The binder covers a patch of a serine hydrolase domain-containing protein from grasses (Poaceae), where a helix bearing a tyrosine and several charged side chains lies beside a short strand and a proline-containing loop. Every structure and outcome here is a computational prediction, with no experiment behind it.

Target sequence: MGSLAGGVGARRPRFLCLHGFRTSGEIMRKQVVGKWPAEVTARLDLVFADAPFPAEGKSDVHGIFEPPYYEWFQFDKGFTEYRNFDKCLAYIEELMIKEGPFDGLMGFSQGSILSGALPGLQEQVS

Starting nanobody (VHH): QVQLVESGGGLVQVGGSLRLSCVVSGSVSSLVIMGWYRQAPGKRREMVADIIFNDSTSYAGSVKGRFTISRDNAKKTSYLQMNNVKPEDTGVYYCRLLSLRSYWGQGTQVTVSS

In silico complex, binder last:
Amino acid sequence: MGSLAGGVGARRPRFLCLHGFRTSGEIMRKQVVGKWPAEVTARLDLVFADAPFPAEGKSDVHGIFEPPYYEWFQFDKGFTEYRNFDKCLAYIEELMIKEGPFDGLMGFSQGSILSGALPGLQEQVS
Amino acid sequence: QVQLVESGGGLVQVGGSLRLSCVVSGSVSSLVIMGWYRQAPGKRREMVADIIFNDSTSYAGSVKGRFTISRDNAKKTSYLQMNNVKPEDTGVYYCRLLSLRSYWGQGTQVTVSS
Repeated sequence: MGSLAGGVGARRPRFLCLHGFRTSGEIMRKQVVGKWPAEVTARLDLVFADAPFPAEGKSDVHGIFEPPYYEWFQFDKGFTEYRNFDKCLAYIEELMIKEGPFDGLMGFSQGSILSGALPGLQEQVS
Repeated sequence: QVQLVESGGGLVQVGGSLRLSCVVSGSVSSLVIMGWYRQAPGKRREMVADIIFNDSTSYAGSVKGRFTISRDNAKKTSYLQMNNVKPEDTGVYYCRLLSLRSYWGQGTQVTVSS
């Protein structure tokens, strides 16, 4: 993380946070707040989003964190294509417009696939 | 704080029509996706229709051509026009708003009678 040069009260870096498979924005918030040092989280403006699709099956966190659980996209049975990936990306892009500006994306598990993919997709659109 | 209130549910005859409404109250930052889901007894809640920020719509195959989703952003309201209803359309209909967080209504019963 780079230095926030400038005076006291400079705007905190703002991140859109993308949760893992069959979890939620609230679950990710609890994981970050519960496990990260407070001095780190206090220096960031973290925005946690729910994925668009209700979970189609069991969640690995069932019994640990309360439902509801959501998915960003689904794999087809052949694991050759993502289902709903285009709708997922459109949703994230709209959030970045309406809730932004953001300095970056932060992803857990399935969400990290999206955070890694978005810069490459921007190159393809240009 | 954020509440979704469905209305317009009830009893409808096979082949008839019904219009459901969902009003969003409270402060939301944006109306990114609004949708309708349904749940029949003993079945999972399933997507019926949704409409996204640019007015693109999606429908479950079982309702395509019969149901129409629309919205009025000024009234923070979504509508589900149900035409040519079938017994299989019976269930509790839930509206949904996805902004940063997912919000759900309490559900409204739709019962299709012969």

Numbering is sequential along each chain, without an antibody scheme. Initially, the binder's CDR1 and CDR2 face the target helix from K87 to E99, while CDR3 lies between that helix and the stretch around target D50.

## Candidate 1: V32T and L100T

Binder V32 rests against target Y91 and E94. Binder L100 touches target V47, A49, L95 and E99, and pairs its backbone with that of D50. With threonine at both positions, the modelled interface improves, and both mutations carry forward.

T32 keeps valine's partners. T100 retains A49 and the backbone pairing, and forms hydrogen bonds to target E99 and Y91, while binder R101 gains target F48 and D50. Threonine may seat CDR3 better than leucine, although the two mutations' effects cannot be separated.

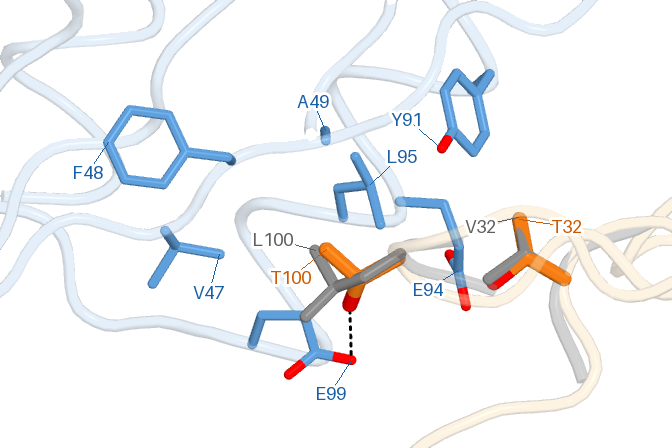
L100T and V32T near target A49, Y91, E94 and E99, with old side chains gray, new ones orange and target residues blue. Only one of the repeated predictions is pictured each time, with dashes for its possible hydrogen bonds; a bond that most other predictions lack is treated as absent in the text.

## Candidate 2: R96M and R101P

Binder R96 hydrogen-bonds to the target backbone at A51 and P52. Binder R101 lies along target G25, E26, F48 and D50, forming a salt bridge with E26. Replacing both makes the modelled interface deteriorate sharply.

No reliable pose emerges. Methionine cannot donate arginine's hydrogen bonds, and proline removes a charge while constraining the loop, so either could be responsible.

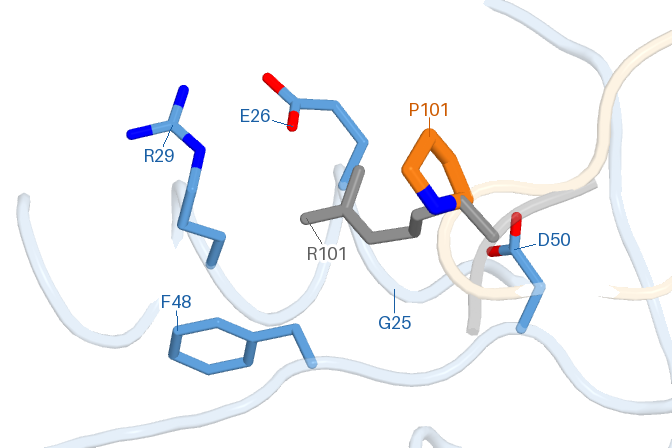
R101P overlaid on the earlier design's pose, beside target E26, R29, F48 and D50.

## Candidate 3: F53W and S58E

In CDR2, F53 sits against target A90 and E94, while S58 only grazes target K87. The modelled interface improves, making this the best design so far.

W53 keeps both partners and also reaches target Y91, and E58 forms a salt bridge with K87. Nearby, binder T32 loses target E94, and the backbone hydrogen bond to Y91 passes from binder T100 to S99. A broader ring on the helix and a complementary charge are both plausible contributors.

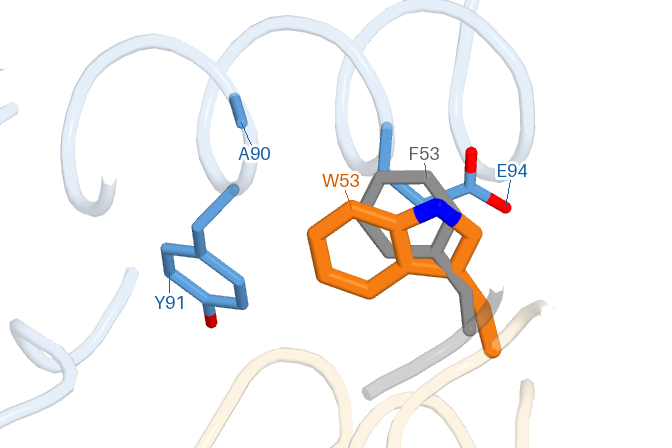
F53W beside target A90, Y91 and E94.

## Candidate 4: T32Y and S99V

Both binder positions meet target Y91, T32 through packing and S99 through a backbone hydrogen bond. This pair causes the modelled interface to deteriorate.

Y32 spreads across target Y91, E94, L95 and K98 and hydrogen-bonds to E99, while V99 keeps the backbone bond. However, binder T100 loses target A49 and E99, and binder R101 loses target G25. The added bulk at either site may displace CDR3, outweighing the extra helix contacts.

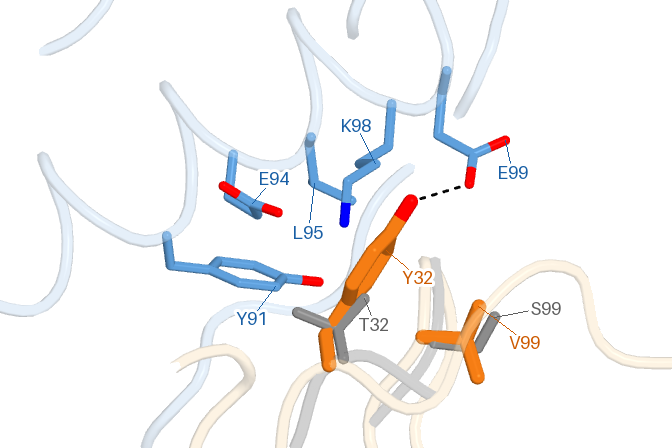
T32Y and S99V with target Y91, E94, L95, K98 and E99.

## Candidate 5: W53F and S99G

Binder W53 covers target A90, Y91 and E94, and binder S99 bonds to Y91 through its backbone. Here the modelled interface deteriorates.

Glycine preserves that bond, but phenylalanine no longer reaches Y91. Reduced coverage of the tyrosine is a likely cost, though extra loop flexibility from glycine cannot be excluded.

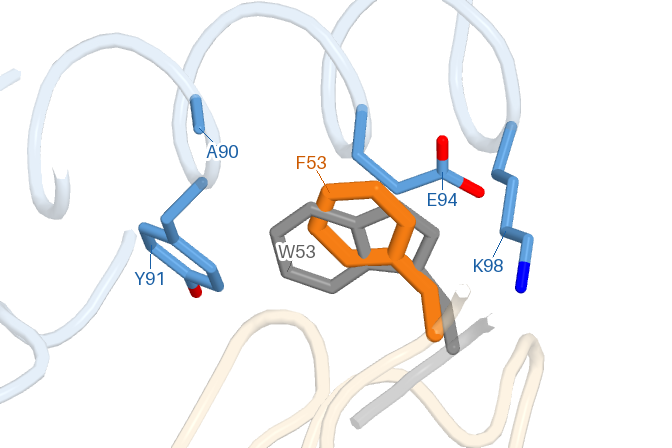
W53F near target A90, Y91, E94 and K98.

## Candidate 6: R96F and S102M

Binder R96 donates a hydrogen bond to the backbone of target P52. Binder S102 bonds to target Y70 and, through its backbone, to target D50. The result is a large deterioration of the modelled interface.

The binder cannot be placed with confidence. Both replacements are hydrophobic, which probably suits this cluster of hydrogen-bonding partners poorly.

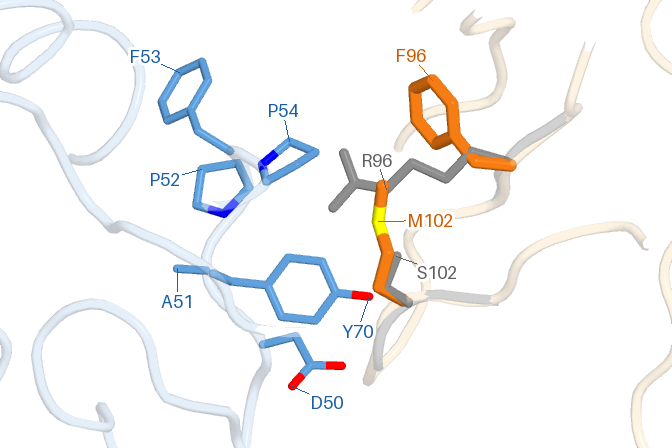
S102M and R96F superimposed on the earlier design's pose, near target D50, P52, P54 and Y70.

## Candidate 7: T100L and S102T

Binder T100 touches target A49 and hydrogen-bonds to D50 and E99, while binder S102 engages target D50 and Y70. Against the best design so far, the modelled interface deteriorates.

L100 adds packing with target V47 and L95 but cannot hydrogen-bond to E99. T102 trades the Y70 hydrogen bond for one to D50. Binder S99 also loses its bond to target Y91, and binder R101 packs less extensively, suggesting that the loop shifts unfavorably.

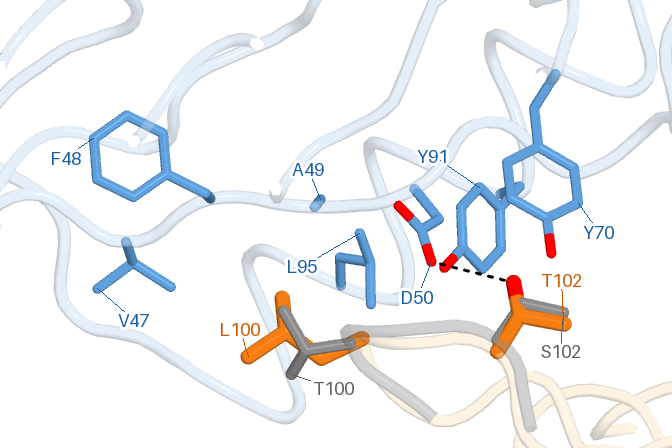
T100L and S102T among target V47, A49, D50, Y70 and L95.

## Candidate 8: S29N and S102N

Binder S29 hydrogen-bonds to target E99, and binder S102 to target D50 and Y70. With asparagine at both, the modelled interface is essentially unchanged, so the serines stay.

N29 keeps the E99 bond. N102 gives up its Y70 bond but adds bonds to target D50 and the A51 backbone. These polar exchanges appear to roughly balance.

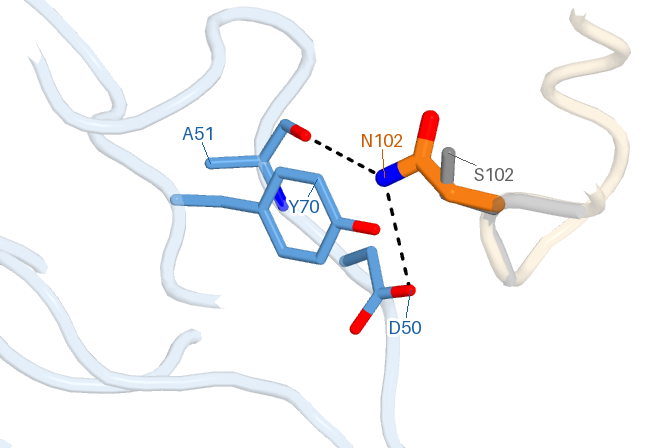
S102N beside target D50, A51 and Y70.

## Candidate 9: R96I and R101Y

Binder R96 holds the backbone of target P52, while binder R101 pairs with target E26 and bonds to the F48 backbone. The modelled interface deteriorates severely.

There is no dependable pose to read contacts from. Isoleucine offers no side-chain hydrogen bond and tyrosine no positive charge, so CDR3 may lose its polar anchoring.

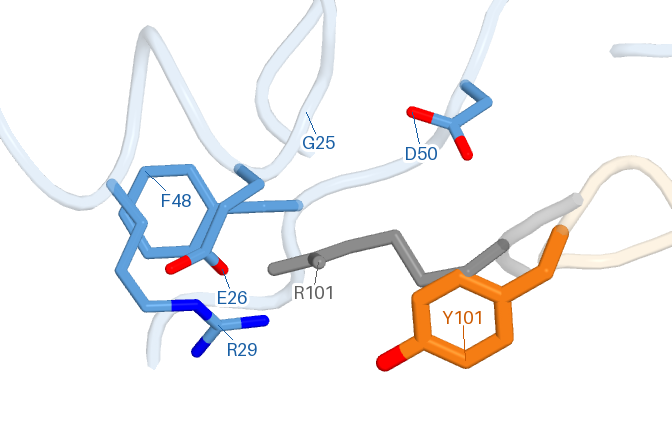
R101Y with target G25, E26, R29, F48 and D50.

## Candidate 10: L98I and R101Q

Binder L98 nestles between target P52 and Y91, and binder R101 reaches across target F48 and D50 to E26. A steep deterioration of the modelled interface follows.

I98 keeps both partners, whereas Q101 merely brushes F48 and D50, losing the salt bridge and the bond to F48. That loss may contribute, but so may isoleucine's branching near the backbone, which could fit poorly despite touching the same residues.

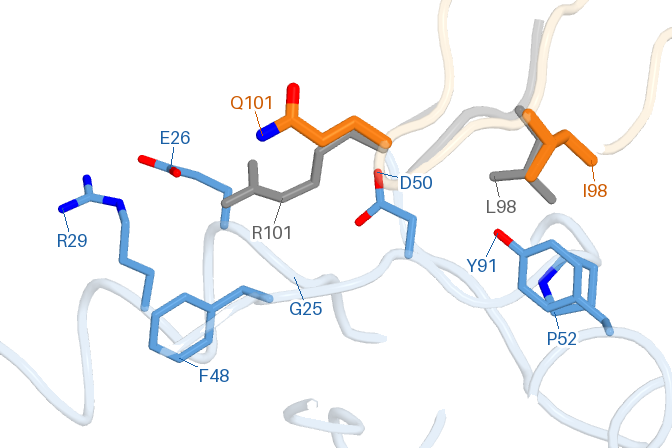
R101Q and L98I near target E26, F48, D50, P52 and Y91.

## Candidate 11: W53H and R96L

Binder W53 lies on target A90, Y91 and E94, and binder R96 bonds to the target backbone at P52. Once they are replaced, the modelled interface deteriorates greatly.

The binder's placement is uncertain. Histidine offers the helix a smaller, more polar ring, and leucine cannot reproduce arginine's hydrogen bond; either loss could matter.

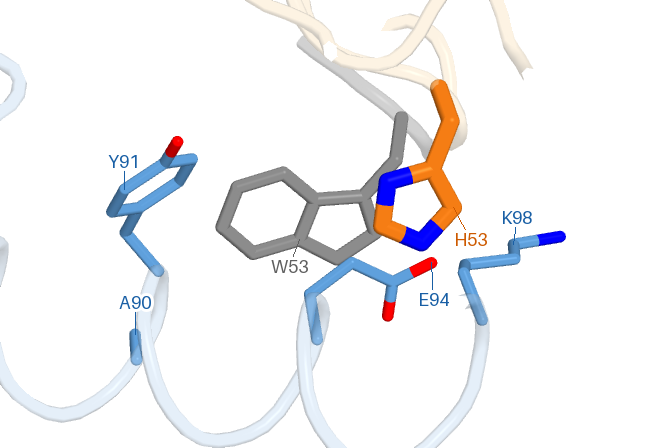
W53H laid onto the earlier design's pose, by target A90, Y91, E94 and K98.

## Candidate 12: W53F and T100L

These mutations restore two starting residues, replacing W53, which touches target A90, Y91 and E94, and T100, which engages target A49, D50 and E99. The modelled interface deteriorates.

Phenylalanine loses Y91. Leucine gains target V47, L95 and a backbone bond to Y91 but drops E99, while binder R101 loses packing with target E26 and F48. As in candidate 7, leucine may add hydrophobic contact at its neighbors' expense.

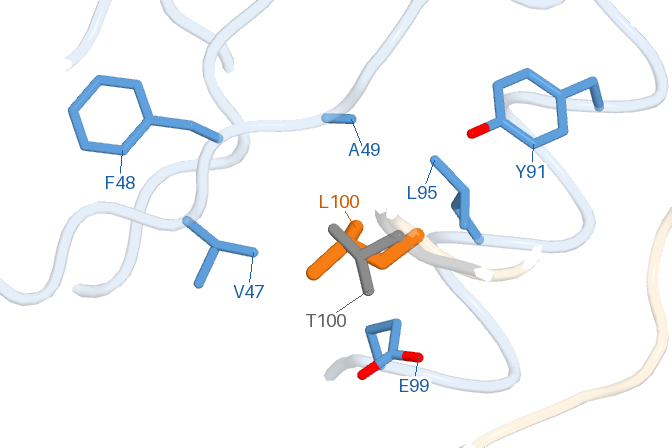
T100L amid target V47, A49, Y91, L95 and E99.

## Candidate 13: S30D and R96I

Binder S30 makes only glancing contact with target E99, while binder R96 bonds to the backbone of target P52. The modelled interface deteriorates drastically.

No trustworthy pose results. Aspartate could repel E99, but every candidate lacking R96 fares this way whatever its second mutation, which points to the arginine as the common cause.

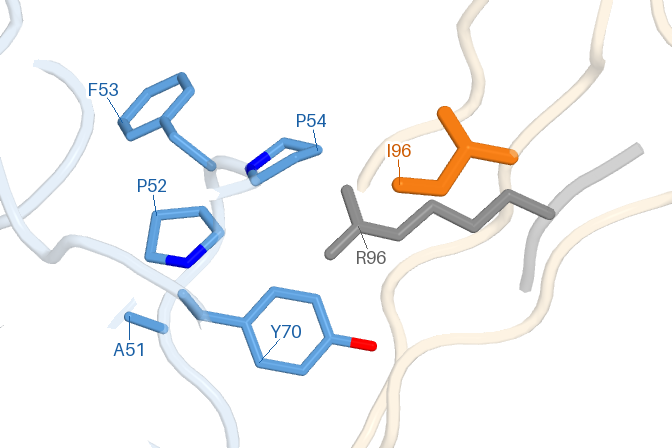
R96I beside target A51, P52, F53, P54 and Y70.

## Candidate 14: T100I and R101S

Binder T100 touches target A49 and bonds to E99, and binder R101 makes the salt bridge to target E26. The modelled interface holds about level, and neither mutation is kept.

I100 contacts target V47, A49 and E99 and preserves the backbone pairing with D50, while S101 hardly reaches the target. Binder S30 gains a bond to target E99, and binder I33 meets target Y91. These gains may compensate, showing that R101 is dispensable in some predicted settings.

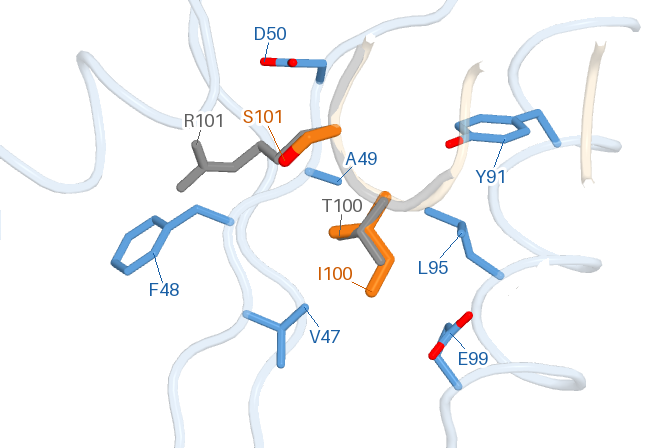
T100I and R101S near target V47, F48, A49, D50 and E99.

## Candidate 15: T32L and S99G

Binder T32 touches only target Y91, which also bonds to the backbone of binder S99. With these mutations the modelled interface improves, and both carry forward.

L32 spans target Y91, E94, L95 and K98, and G99 keeps the backbone bond. Binder T100 exchanges its bond to target E99 for a backbone bond to Y91, and binder S30 picks up E99. Leucine probably fills the helix surface well, and glycine may give CDR3 room to adjust, but neither is tested alone.

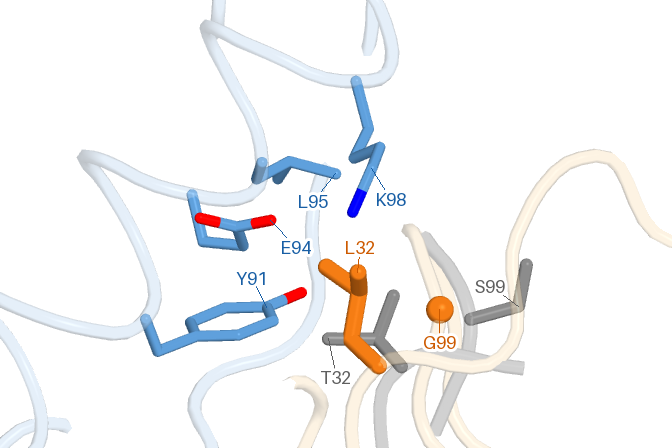
T32L and S99G with target Y91, E94, L95 and K98.

## Candidate 16: S30R and L32S

Binder S30 hydrogen-bonds to target E99, and binder L32 lies along the target helix from Y91 to K98. The modelled interface deteriorates by a wide margin.

S32 has no persistent contact. R30 settles against target K98 instead of pairing with E99, and binder S29 loses its E99 bond too. CDR1 seems to lose both its hydrophobic and its polar hold on the helix.

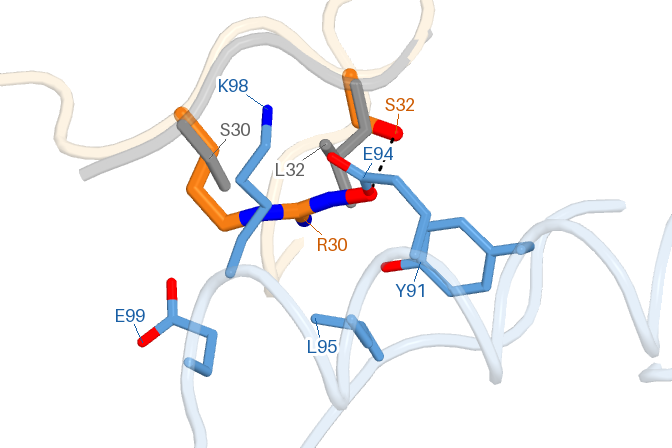
L32S and S30R facing target Y91, E94, L95, K98 and E99.

## Candidate 17: L98V and G99E

Binder L98 bridges target P52 and Y91, and binder G99 bonds to Y91 through its backbone. This time the modelled interface deteriorates.

The shorter V98 loses P52. The binder's new glutamate keeps the backbone bond but sits close to the target's own E99. Lost packing and charge repulsion are both likely costs.

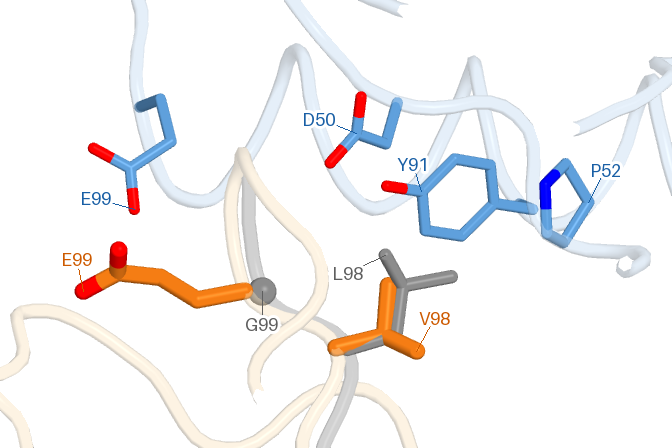
Binder G99E and L98V near target D50, P52, Y91 and E99.

## What the predictions favor

The best design overall is candidate 15, carrying V32L, F53W, S58E, S99G and L100T relative to the start. Its modelled interface is greatly improved and confidently predicted.

Final sequence: QVQLVESGGGLVQVGGSLRLSCVVSGSVSSLLIMGWYRQAPGKRREMVADIIWNDSTEYAGSVKGRFTISRDNAKKTSYLQMNNVKPEDTGVYYCRLLGTRSYWGQGTQVTVSS

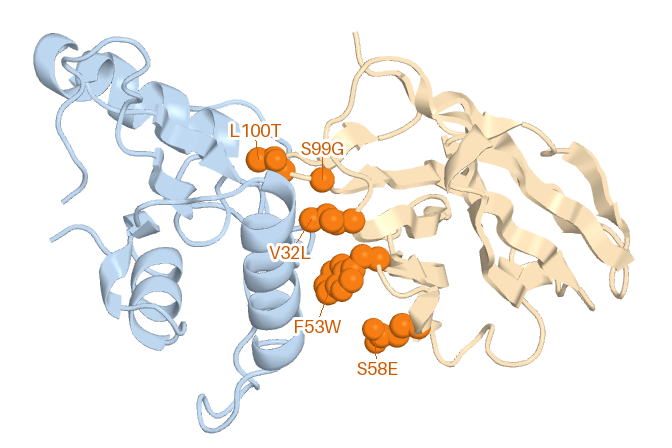
The whole final complex, with the target pale blue, the binder pale orange and side chains that differ from the start as orange spheres.

The predictions favor surrounding target Y91 with hydrophobic binder side chains: leucine at 32, tryptophan at 53 and leucine at 98. Polar partners flank them, with binder E58 opposite target K87 and small hydrogen-bond donors at 29 and 30 opposite target E99.

In CDR3, they favor R96 against the target's P52 backbone, a small residue at 99, a beta-branched one such as threonine at 100, and serine or asparagine at 102. Binder R101 complements target E26, though serine is tolerated alongside I100.

Because mutations come in pairs, these preferences are inferences. The predictions argue most consistently against replacing binder R96, and also against leucine at 100, smaller rings at 53, shortened side chains at 32 or 98, and acidic groups near target E99.